The target is a putative DNA-binding protein, shown here as a sequence that may be only one domain of it: MTTEELKYILLGLRNLTDENEIAEFKEAKSGYDFSKLGKYFSALSNEANLKGVPYAWLVFGIENKKHAIVGSQFRPKRKDLDSMKSEIANKTTNRITFIEIYELNEPEGRVVMFQIPSAPKGFPISFEGTITDETMKSFLL
The starting binder is a nanobody of 113 residues, numbered sequentially along the chain: DVQLQASGGGSVQAGGSLRLSCVASQNISRILAMGWYRQVPGSQRERVALIAADEALYAGSVEGRFTISRDNAKNSIYLQMNNLKPEDSAVYYCRAINFGLYWGQGTQVTVSS

Computed backbone of the complex, before any changes:
Amino acid sequence: MTTEELKYILLGLRNLTDENEIAEFKEAKSGYDFSKLGKYFSALSNEANLKGVPYAWLVFGIENKKHAIVGSQFRPKRKDLDSMKSEIANKTTNRITFIEIYELNEPEGRVVMFQIPSAPKGFPISFEGTITDETMKSFLL
Amino acid sequence: DVQLQASGGGSVQAGGSLRLSCVASQNISRILAMGWYRQVPGSQRERVALIAADEALYAGSVEGRFTISRDNAKNSIYLQMNNLKPEDSAVYYCRAINFGLYWGQGTQVTVSS
């Protein structure tokens, strides 16, 4: 995906309601807890499977109310973002991990977009032995 | 699970116009972005236009000549192509970006000088 395509995907995501959508927004201005991130990975992956879509999105640098870009300093070095793939794989069922992790530098701030694959049909994804769904997503706010 | 049906291609002389249509199998108001791509034999598909929410992006080679639009009631996007040039000759594909990436079947556009 090109940078321009990603900007239009982000625009589409920011215009979704939170209802019935396979997207999660977090500010993550200075960082984000790895265990919570892993639980969101599992929850979004399993929800994508339930909704019959090939992937879900977790997006850092976006505030929840109006979906405005506020920027994130989560893992500012590219190599530290790239290592997330193996870190998540080491703790998930069948080593399922991010398809890709994209960085966008918007005028308002840095946005990090996590592309999360749908869990295989009939095989829910766990993180650290826990299977998370949409209800757990709300709890992890 | 998004099916896309593209139509409206054909042959036209340089300076002419065509309108491409793409009908989606599901409500396009829930699609993140949609667009038009084109391909000549031996080349990669190139982005012609994208639309998300109320914003459109165009390739520099078509800006001012092509217009992408949405009609949510008809589950369709359109590409109005004006002042066509021989270099616009290609197979045109519509694309939907949802929580998946989906391609329509191509429609041939041929512009003769």

The binding site centred on a target helix carrying E4, E5, Y8, I9, L11, G12 and L13. Beside it lay a second patch made of the strand residues A23, Y55 and W57 and the loop residues I22, V53 and P54. The site therefore offered both greasy surface and two acidic side chains.

In the starting model, the binder's CDR2 lay along the helix, with L50 and L57 against Y8. R95 in CDR3 formed a salt bridge with the target's E5, and framework R47 formed one with E4. Binder F99, also in CDR3, was buried among L13, I22, A23, V53 and W57, while L32 in CDR1 covered G12, L13 and L16.

Nothing here was measured: the structures were computed, and the effect of each sequence change was inferred from how favourably a prediction model judged the interface. Each variant was compared with the parent, meaning the best design up to that point.

## Variant 1: A52L + A53M

In the A52L + A53M variant, the bond with the target was predicted to be far weaker than in the parent, which was retained. Both alanines sat in CDR2 over the helix, A52 against the target's Y8 and L11 and A53 against L11. The model gave no dependable placement for the new side chains. Two larger residues may have been too bulky for this close contact, although the pair could not be separated.

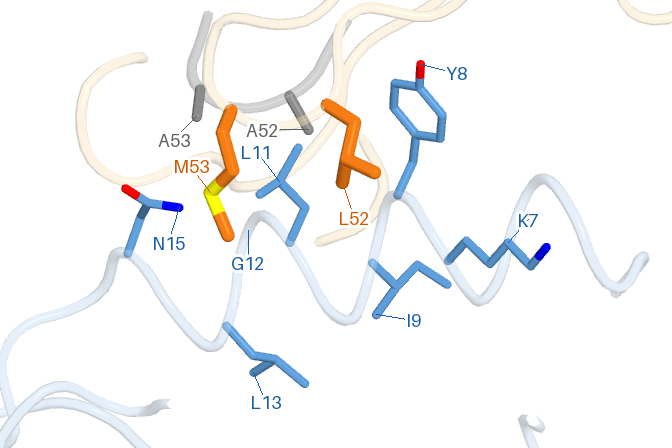
Close-up of A52L + A53M laid onto the earlier design's pose, with the old side chains in gray, the new ones in orange and target residues, including Y8, L11 and N15, in blue. These views use one predicted model apiece and draw its polar contacts as dashes; the text counts only contacts that most of the models share.

## Variant 2: L32E

The binder with L32E was predicted to underperform the parent by a wide margin, and the edit was dropped. In CDR1, L32 had rested on the target's G12, L13 and L16, a largely nonpolar surface. No reliable pose was obtained for the glutamate. A likely reason is that a charged side chain is poorly suited to a patch that had been covered by a greasy one.

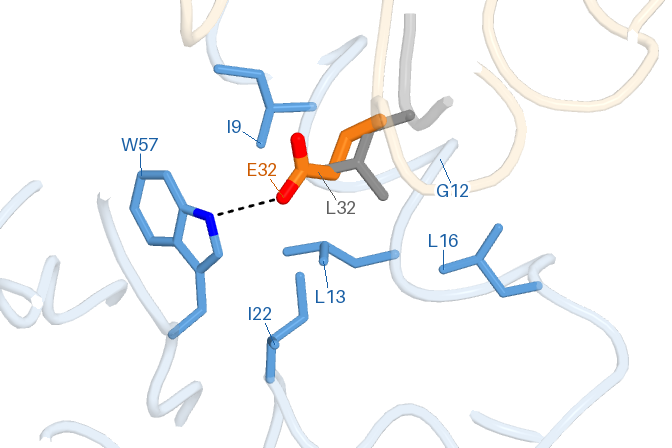
Close-up of L32E, with target residues I9, G12, L13, L16, I22 and W57.

## Variant 3: A52Y + G100V

All told, the A52Y + G100V variant was predicted to bind the target much more weakly, and the parent stayed in place. A52 touched Y8 and L11 on the target helix, whereas G100, in CDR3, only grazed P54 and Y55. Neither replacement could be placed with confidence. Both edits added bulk at a tight position, which may have mattered, but the variant does not show which of them did the harm.

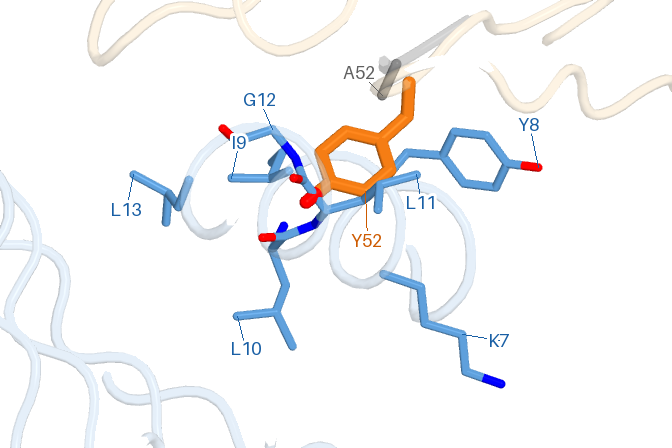
Close-up of A52Y laid onto the earlier design's pose, with target residues including Y8, I9, L11 and L13.

## Variant 4: I97F + N98S + G100S

In the I97F + N98S + G100S variant, the bond with the target was predicted to be stronger than in the parent, and all three CDR3 edits were carried forward. I97 had touched only I9 of the target; F97 reached both I9 and E5. At position 98, the asparagine had barely met Y55, while the serine's backbone hydrogen-bonded to it. S100 made the same slight contacts with P54 and Y55 as the glycine had. A53 lost its contact with L11. The larger aromatic surface at 97 probably helped, but the three effects were not separated.

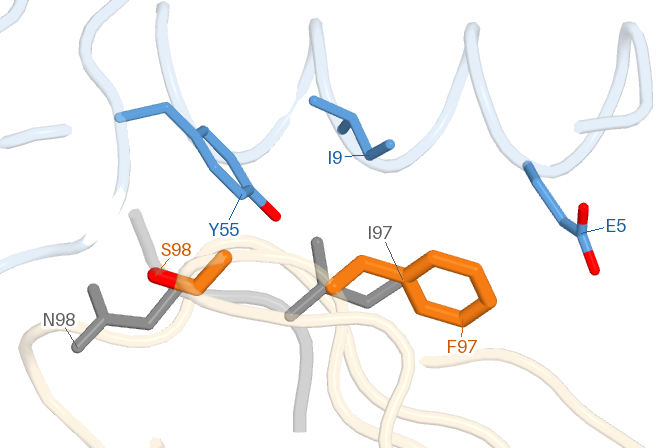
Close-up of I97F + N98S, with target residues E5, I9 and Y55.

## Variant 5: R30D + E55K

The binder with R30D + E55K was predicted to outbind the parent, and both edits were kept. R30, in CDR1, had paired with the target's E21 in the starting model but merely brushed V53 in this parent; D30 made no lasting contact. In CDR2, K55 rested on L11 just as E55 had. Binder F99 also gained contact with A23. Removing a negative charge near an acidic stretch of helix may have helped, though the contacts do not settle which edit was responsible.

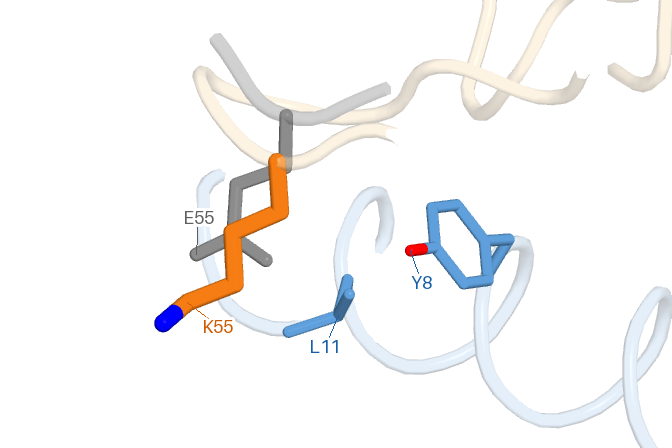
Close-up of E55K, with target residues Y8 and L11.

## Variant 6: I51N + S98V

All told, the I51N + S98V variant was predicted to bind the target far more weakly, so the parent was unchanged. Position 51, in CDR2, touched Y8 only lightly with either residue. The clearer change was at 98, where the serine's backbone hydrogen bond to the target's Y55 disappeared and the valine only skimmed W57. F99 gained a backbone-to-backbone hydrogen bond with Y55 but lost A23, and L32 lost I9. The bulkier, nonpolar valine may have fitted poorly beside Y55.

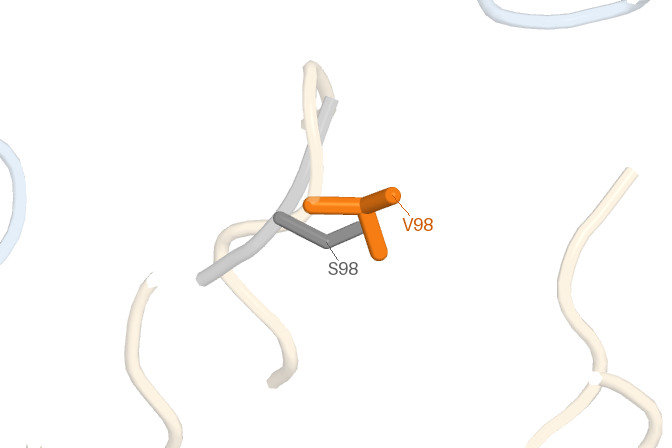
Close-up of S98V, with no target residue close enough to be drawn.

## Variant 7: S100G

In the S100G variant, the bond with the target was predicted to be stronger than in the parent, and the edit was carried forward. It returned position 100 to the glycine of the starting design. S100 had rested on the target's P54; G100 instead made a backbone hydrogen bond to Y55, and neighbouring F99 gained one of its own, backbone to backbone, with the same residue. L50 lost its contact with E4. With no side chain at 100, the loop could probably sit closer to Y55. Here the gain belongs to a single edit.

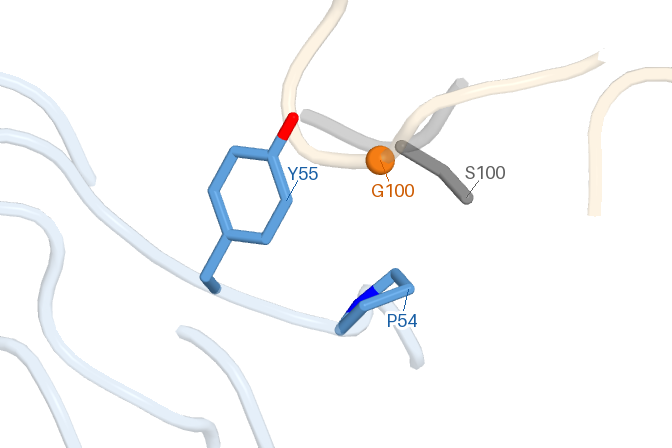
Close-up of S100G, with target residues P54 and Y55.

## Variant 8: I51A + G100T + L101V

The binder with I51A + G100T + L101V was predicted to underperform the parent by a wide margin, and none of the edits was kept. A51 still touched Y8 only lightly. T100 rested on the target's P54 but gave up the glycine's hydrogen bond to Y55, and F99 lost its own bond there. V101 met Y55 only faintly, where L101 had covered it. The added side chain at 100 and the smaller one at 101 both plausibly loosened the hold on Y55.

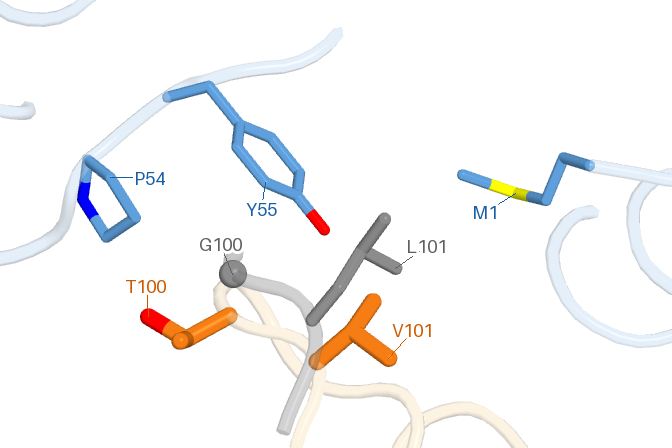
Close-up of G100T + L101V, with target residues M1, P54 and Y55.

## Variant 9: R95Y

All told, the R95Y variant was predicted to bind the target more weakly, and the arginine stayed. R95, in CDR3, had formed a salt bridge with the target's E5. Y95 settled into no steady contact. Framework R47 shifted towards E5 and formed a salt bridge with it, and A52 gained L11, but these changes evidently did not compensate in the prediction. The simplest inference is that uncharged tyrosine could not replace arginine's attraction to the acidic E5.

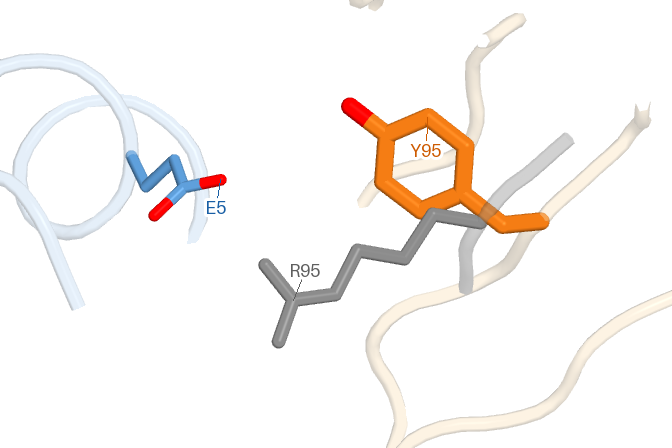
Close-up of R95Y, with target residue E5.

## Variant 10: L50F + L57M

In the L50F + L57M variant, the bond with the target was predicted to be weaker than in the parent, which was retained. F50 kept the leucine's contacts with E5 and Y8, and M57 still lay against E4 and Y8. What vanished was the backbone hydrogen bond from position 57 to Y8, along with the salt bridge between R95 and E5, although R47 took up a salt bridge with E5. The loss of these polar links may explain the result, but the two edits cannot be told apart.

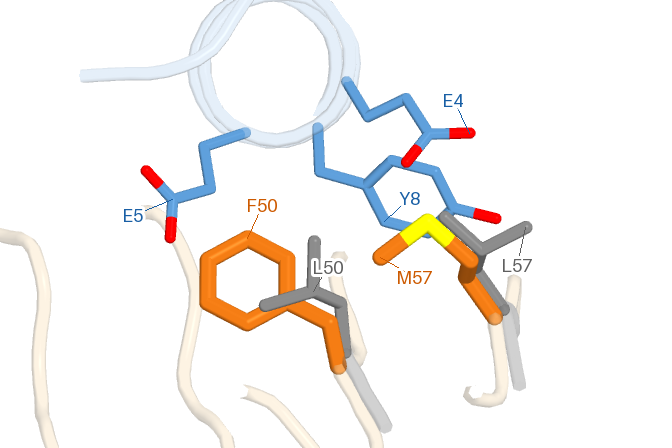
Close-up of L50F + L57M, with target residues E4, E5 and Y8.

## Variant 11: F99V

The binder with F99V was predicted to underperform the parent by a wide margin, and the phenylalanine was kept. F99, in CDR3, had filled a pocket formed by the target's L13, I22, A23, V53 and W57. V99 reached only I22 and V53, though its backbone bond to Y55 survived. The hydrogen bond from G100 to Y55 was lost. Valine is smaller and not aromatic, so it probably left much of the pocket unfilled.

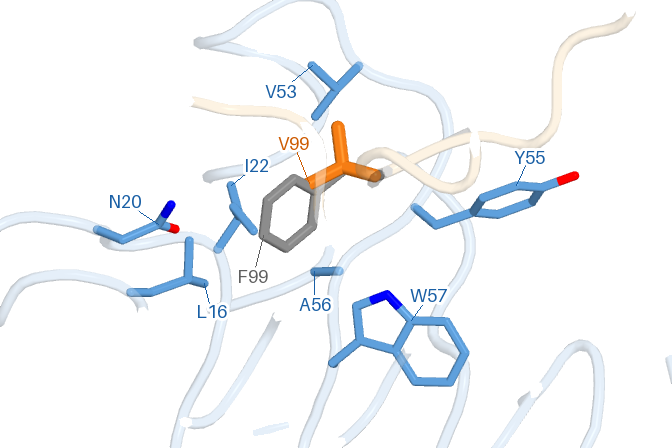
Close-up of F99V, with target residues L16, N20, I22, V53, Y55, A56 and W57.

## Variant 12: S98I + G100F

All told, the S98I + G100F variant was predicted to bind the target much more weakly, and neither edit was kept. In the parent, S98 and G100 each held the target's Y55 through a backbone hydrogen bond. The model could not settle the position of either new residue. Two large, nonpolar side chains probably crowded a stretch occupied by very small ones, although their separate contributions remain unknown.

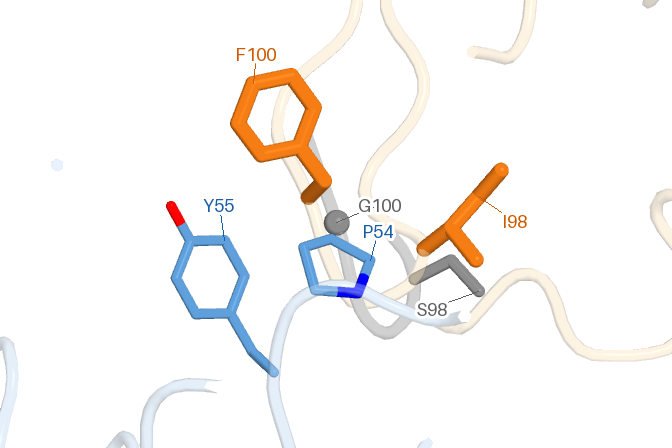
Close-up of S98I + G100F, with target residues P54 and Y55.

## Variant 13: L32Y + Y102S

In the L32Y + Y102S variant, the bond with the target was predicted to be far weaker than in the parent, which stayed unchanged. Y32 kept the leucine's contacts with G12, L13 and L16, and added I9 and a hydrogen bond to W57. S102 lost the faint touch that Y102 had made with P54. Elsewhere, F99 lost L13 and I22, and A33 exchanged Y8 for I9. The larger tyrosine may have disturbed F99's pocket, but the edits were not tested apart.

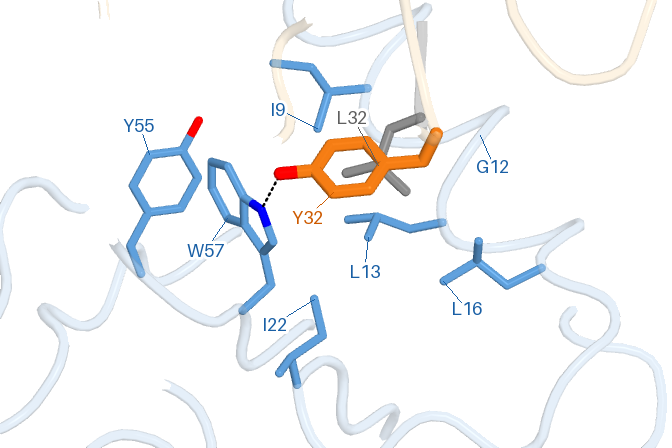
Close-up of L32Y, with target residues I9, G12, L13, L16, I22, Y55 and W57.

## Variant 14: F99Y + L101R + Y102F

The binder with F99Y + L101R + Y102F was predicted to underperform the parent by a wide margin, and all three edits were dropped. Y99 gained a hydrogen bond to the target's N20 but lost L13 and A23. R101 left Y55 for M1, and F102 grazed P54 as the tyrosine had. G100 also lost its hydrogen bond to Y55. Exchanging a greasy leucine for a charged arginine may have weakened the hold on Y55, but the blame cannot be assigned.

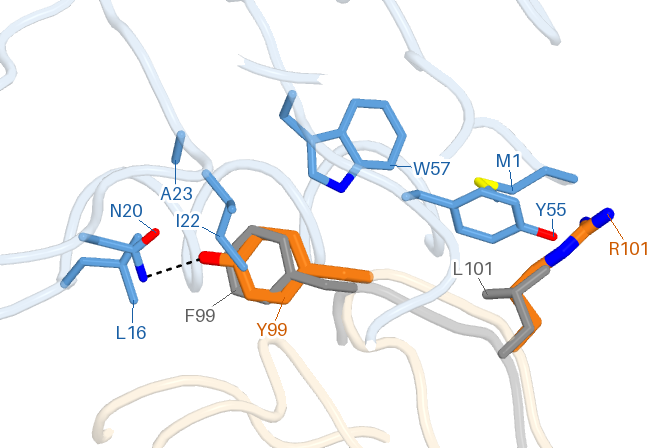
Close-up of F99Y + L101R, with target residues including M1, N20, I22, Y55 and W57.

## Variant 15: I51H

All told, the I51H variant was predicted to bind the target no differently, and the parent was kept. I51, in CDR2, had barely met the target's Y8, and H51 did the same. The only other change was a renewed contact between L50 and E4. A side chain with so little contact probably has little influence, which would explain why a greasy residue and a polar one came out alike.

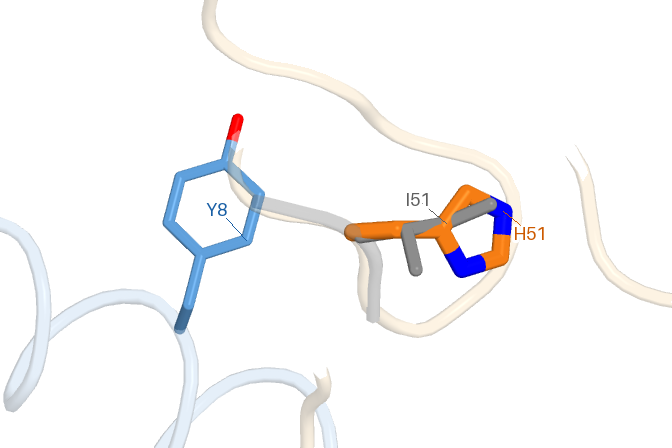
Close-up of I51H, with target residue Y8.

## Variant 16: L101P

In the L101P variant, the bond with the target was predicted to be weaker than in the parent, and the leucine stayed. P101 still rested on the target's Y55, so direct contact at this position was preserved. The visible loss was next door, where G100 no longer formed its backbone hydrogen bond to Y55. That loss may account for the result, since this was the only edit and no other contact changed.

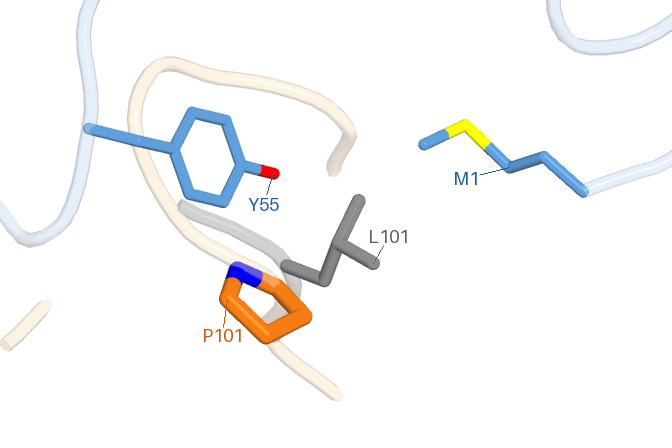
Close-up of L101P, with target residues M1 and Y55.

## Variant 17: S98L + G100A

The binder with S98L + G100A was predicted to underperform the parent by a wide margin, and the parent was retained. Both positions had held the target's Y55 through their backbones, and neither replacement received a trustworthy pose. Leucine is much larger than serine and nonpolar, so it may have been the greater burden, but even alanine's small side chain cannot be ruled out as a cause.

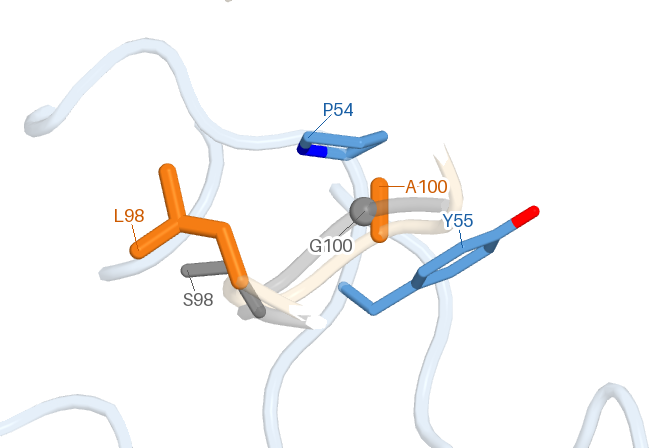
Close-up of S98L + G100A, with target residues P54 and Y55.

## Variant 18: K55L

All told, the K55L variant was predicted to bind the target as strongly as the parent did, and the lysine was left in place. K55, in CDR2, had lain against the target's Y8 and L11; L55 kept L11 and lost Y8. The lysine's charge therefore seems to add little here, probably because its contacts are with uncharged residues.

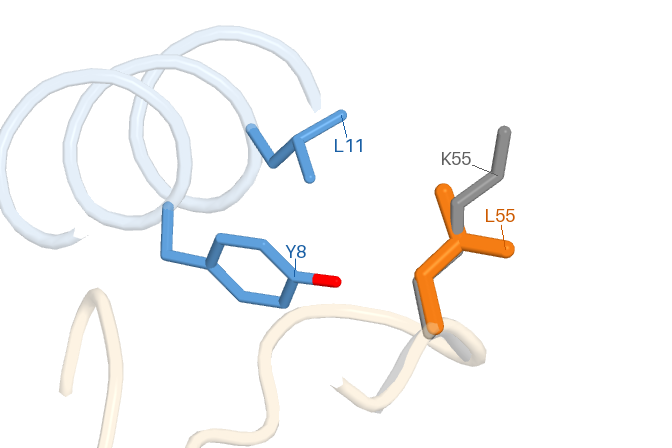
Close-up of K55L, with target residues Y8 and L11.

## The final design and what the target favours

The best design was the parent established by S100G. It differed from the starting binder by R30D, E55K, I97F and N98S, and was predicted to bind far more strongly: DVQLQASGGGSVQAGGSLRLSCVASQNISDILAMGWYRQVPGSQRERVALIAADKALYAGSVEGRFTISRDNAKNSIYLQMNNLKPEDSAVYYCRAFSFGLYWGQGTQVTVSS

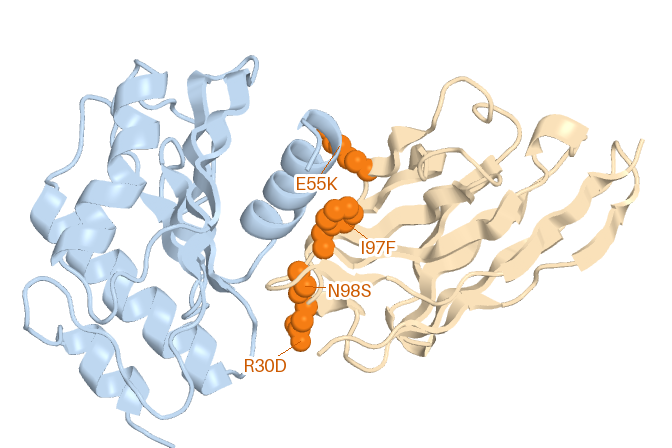
The whole final complex, with the target in pale blue, the binder in pale orange and the side chains that differ from the start as orange spheres.

The predictions favour a binder that fills the greasy pocket, answers the acidic helix and keeps its CDR3 slim beside Y55. Position 99 carries the pocket and calls for phenylalanine: valine alone was far worse, and tyrosine fared badly in company with other edits. Position 32 favours a greasy leucine over a charged glutamate. Position 95 favours a positive charge facing E5.

Beside Y55, glycine at 100 was predicted to be better than serine in a direct comparison, and every other residue tried there appeared in a losing combination. Serine at 98 belongs to the best design, while valine, isoleucine and leucine all failed alongside other edits. Leucine at 101 is preferable to proline, and phenylalanine at 97 is promising but was never isolated.

On the helix, the small alanines at 52 and 53 and the leucines at 50 and 57 are best left alone, though only paired edits tested them. Positions 51 and 55 appear more tolerant, since histidine and leucine, respectively, changed little. The main things to avoid are bulk at 98 and 100, a negative charge at 32, and loss of the aromatic ring at 99 or the positive charge at 95.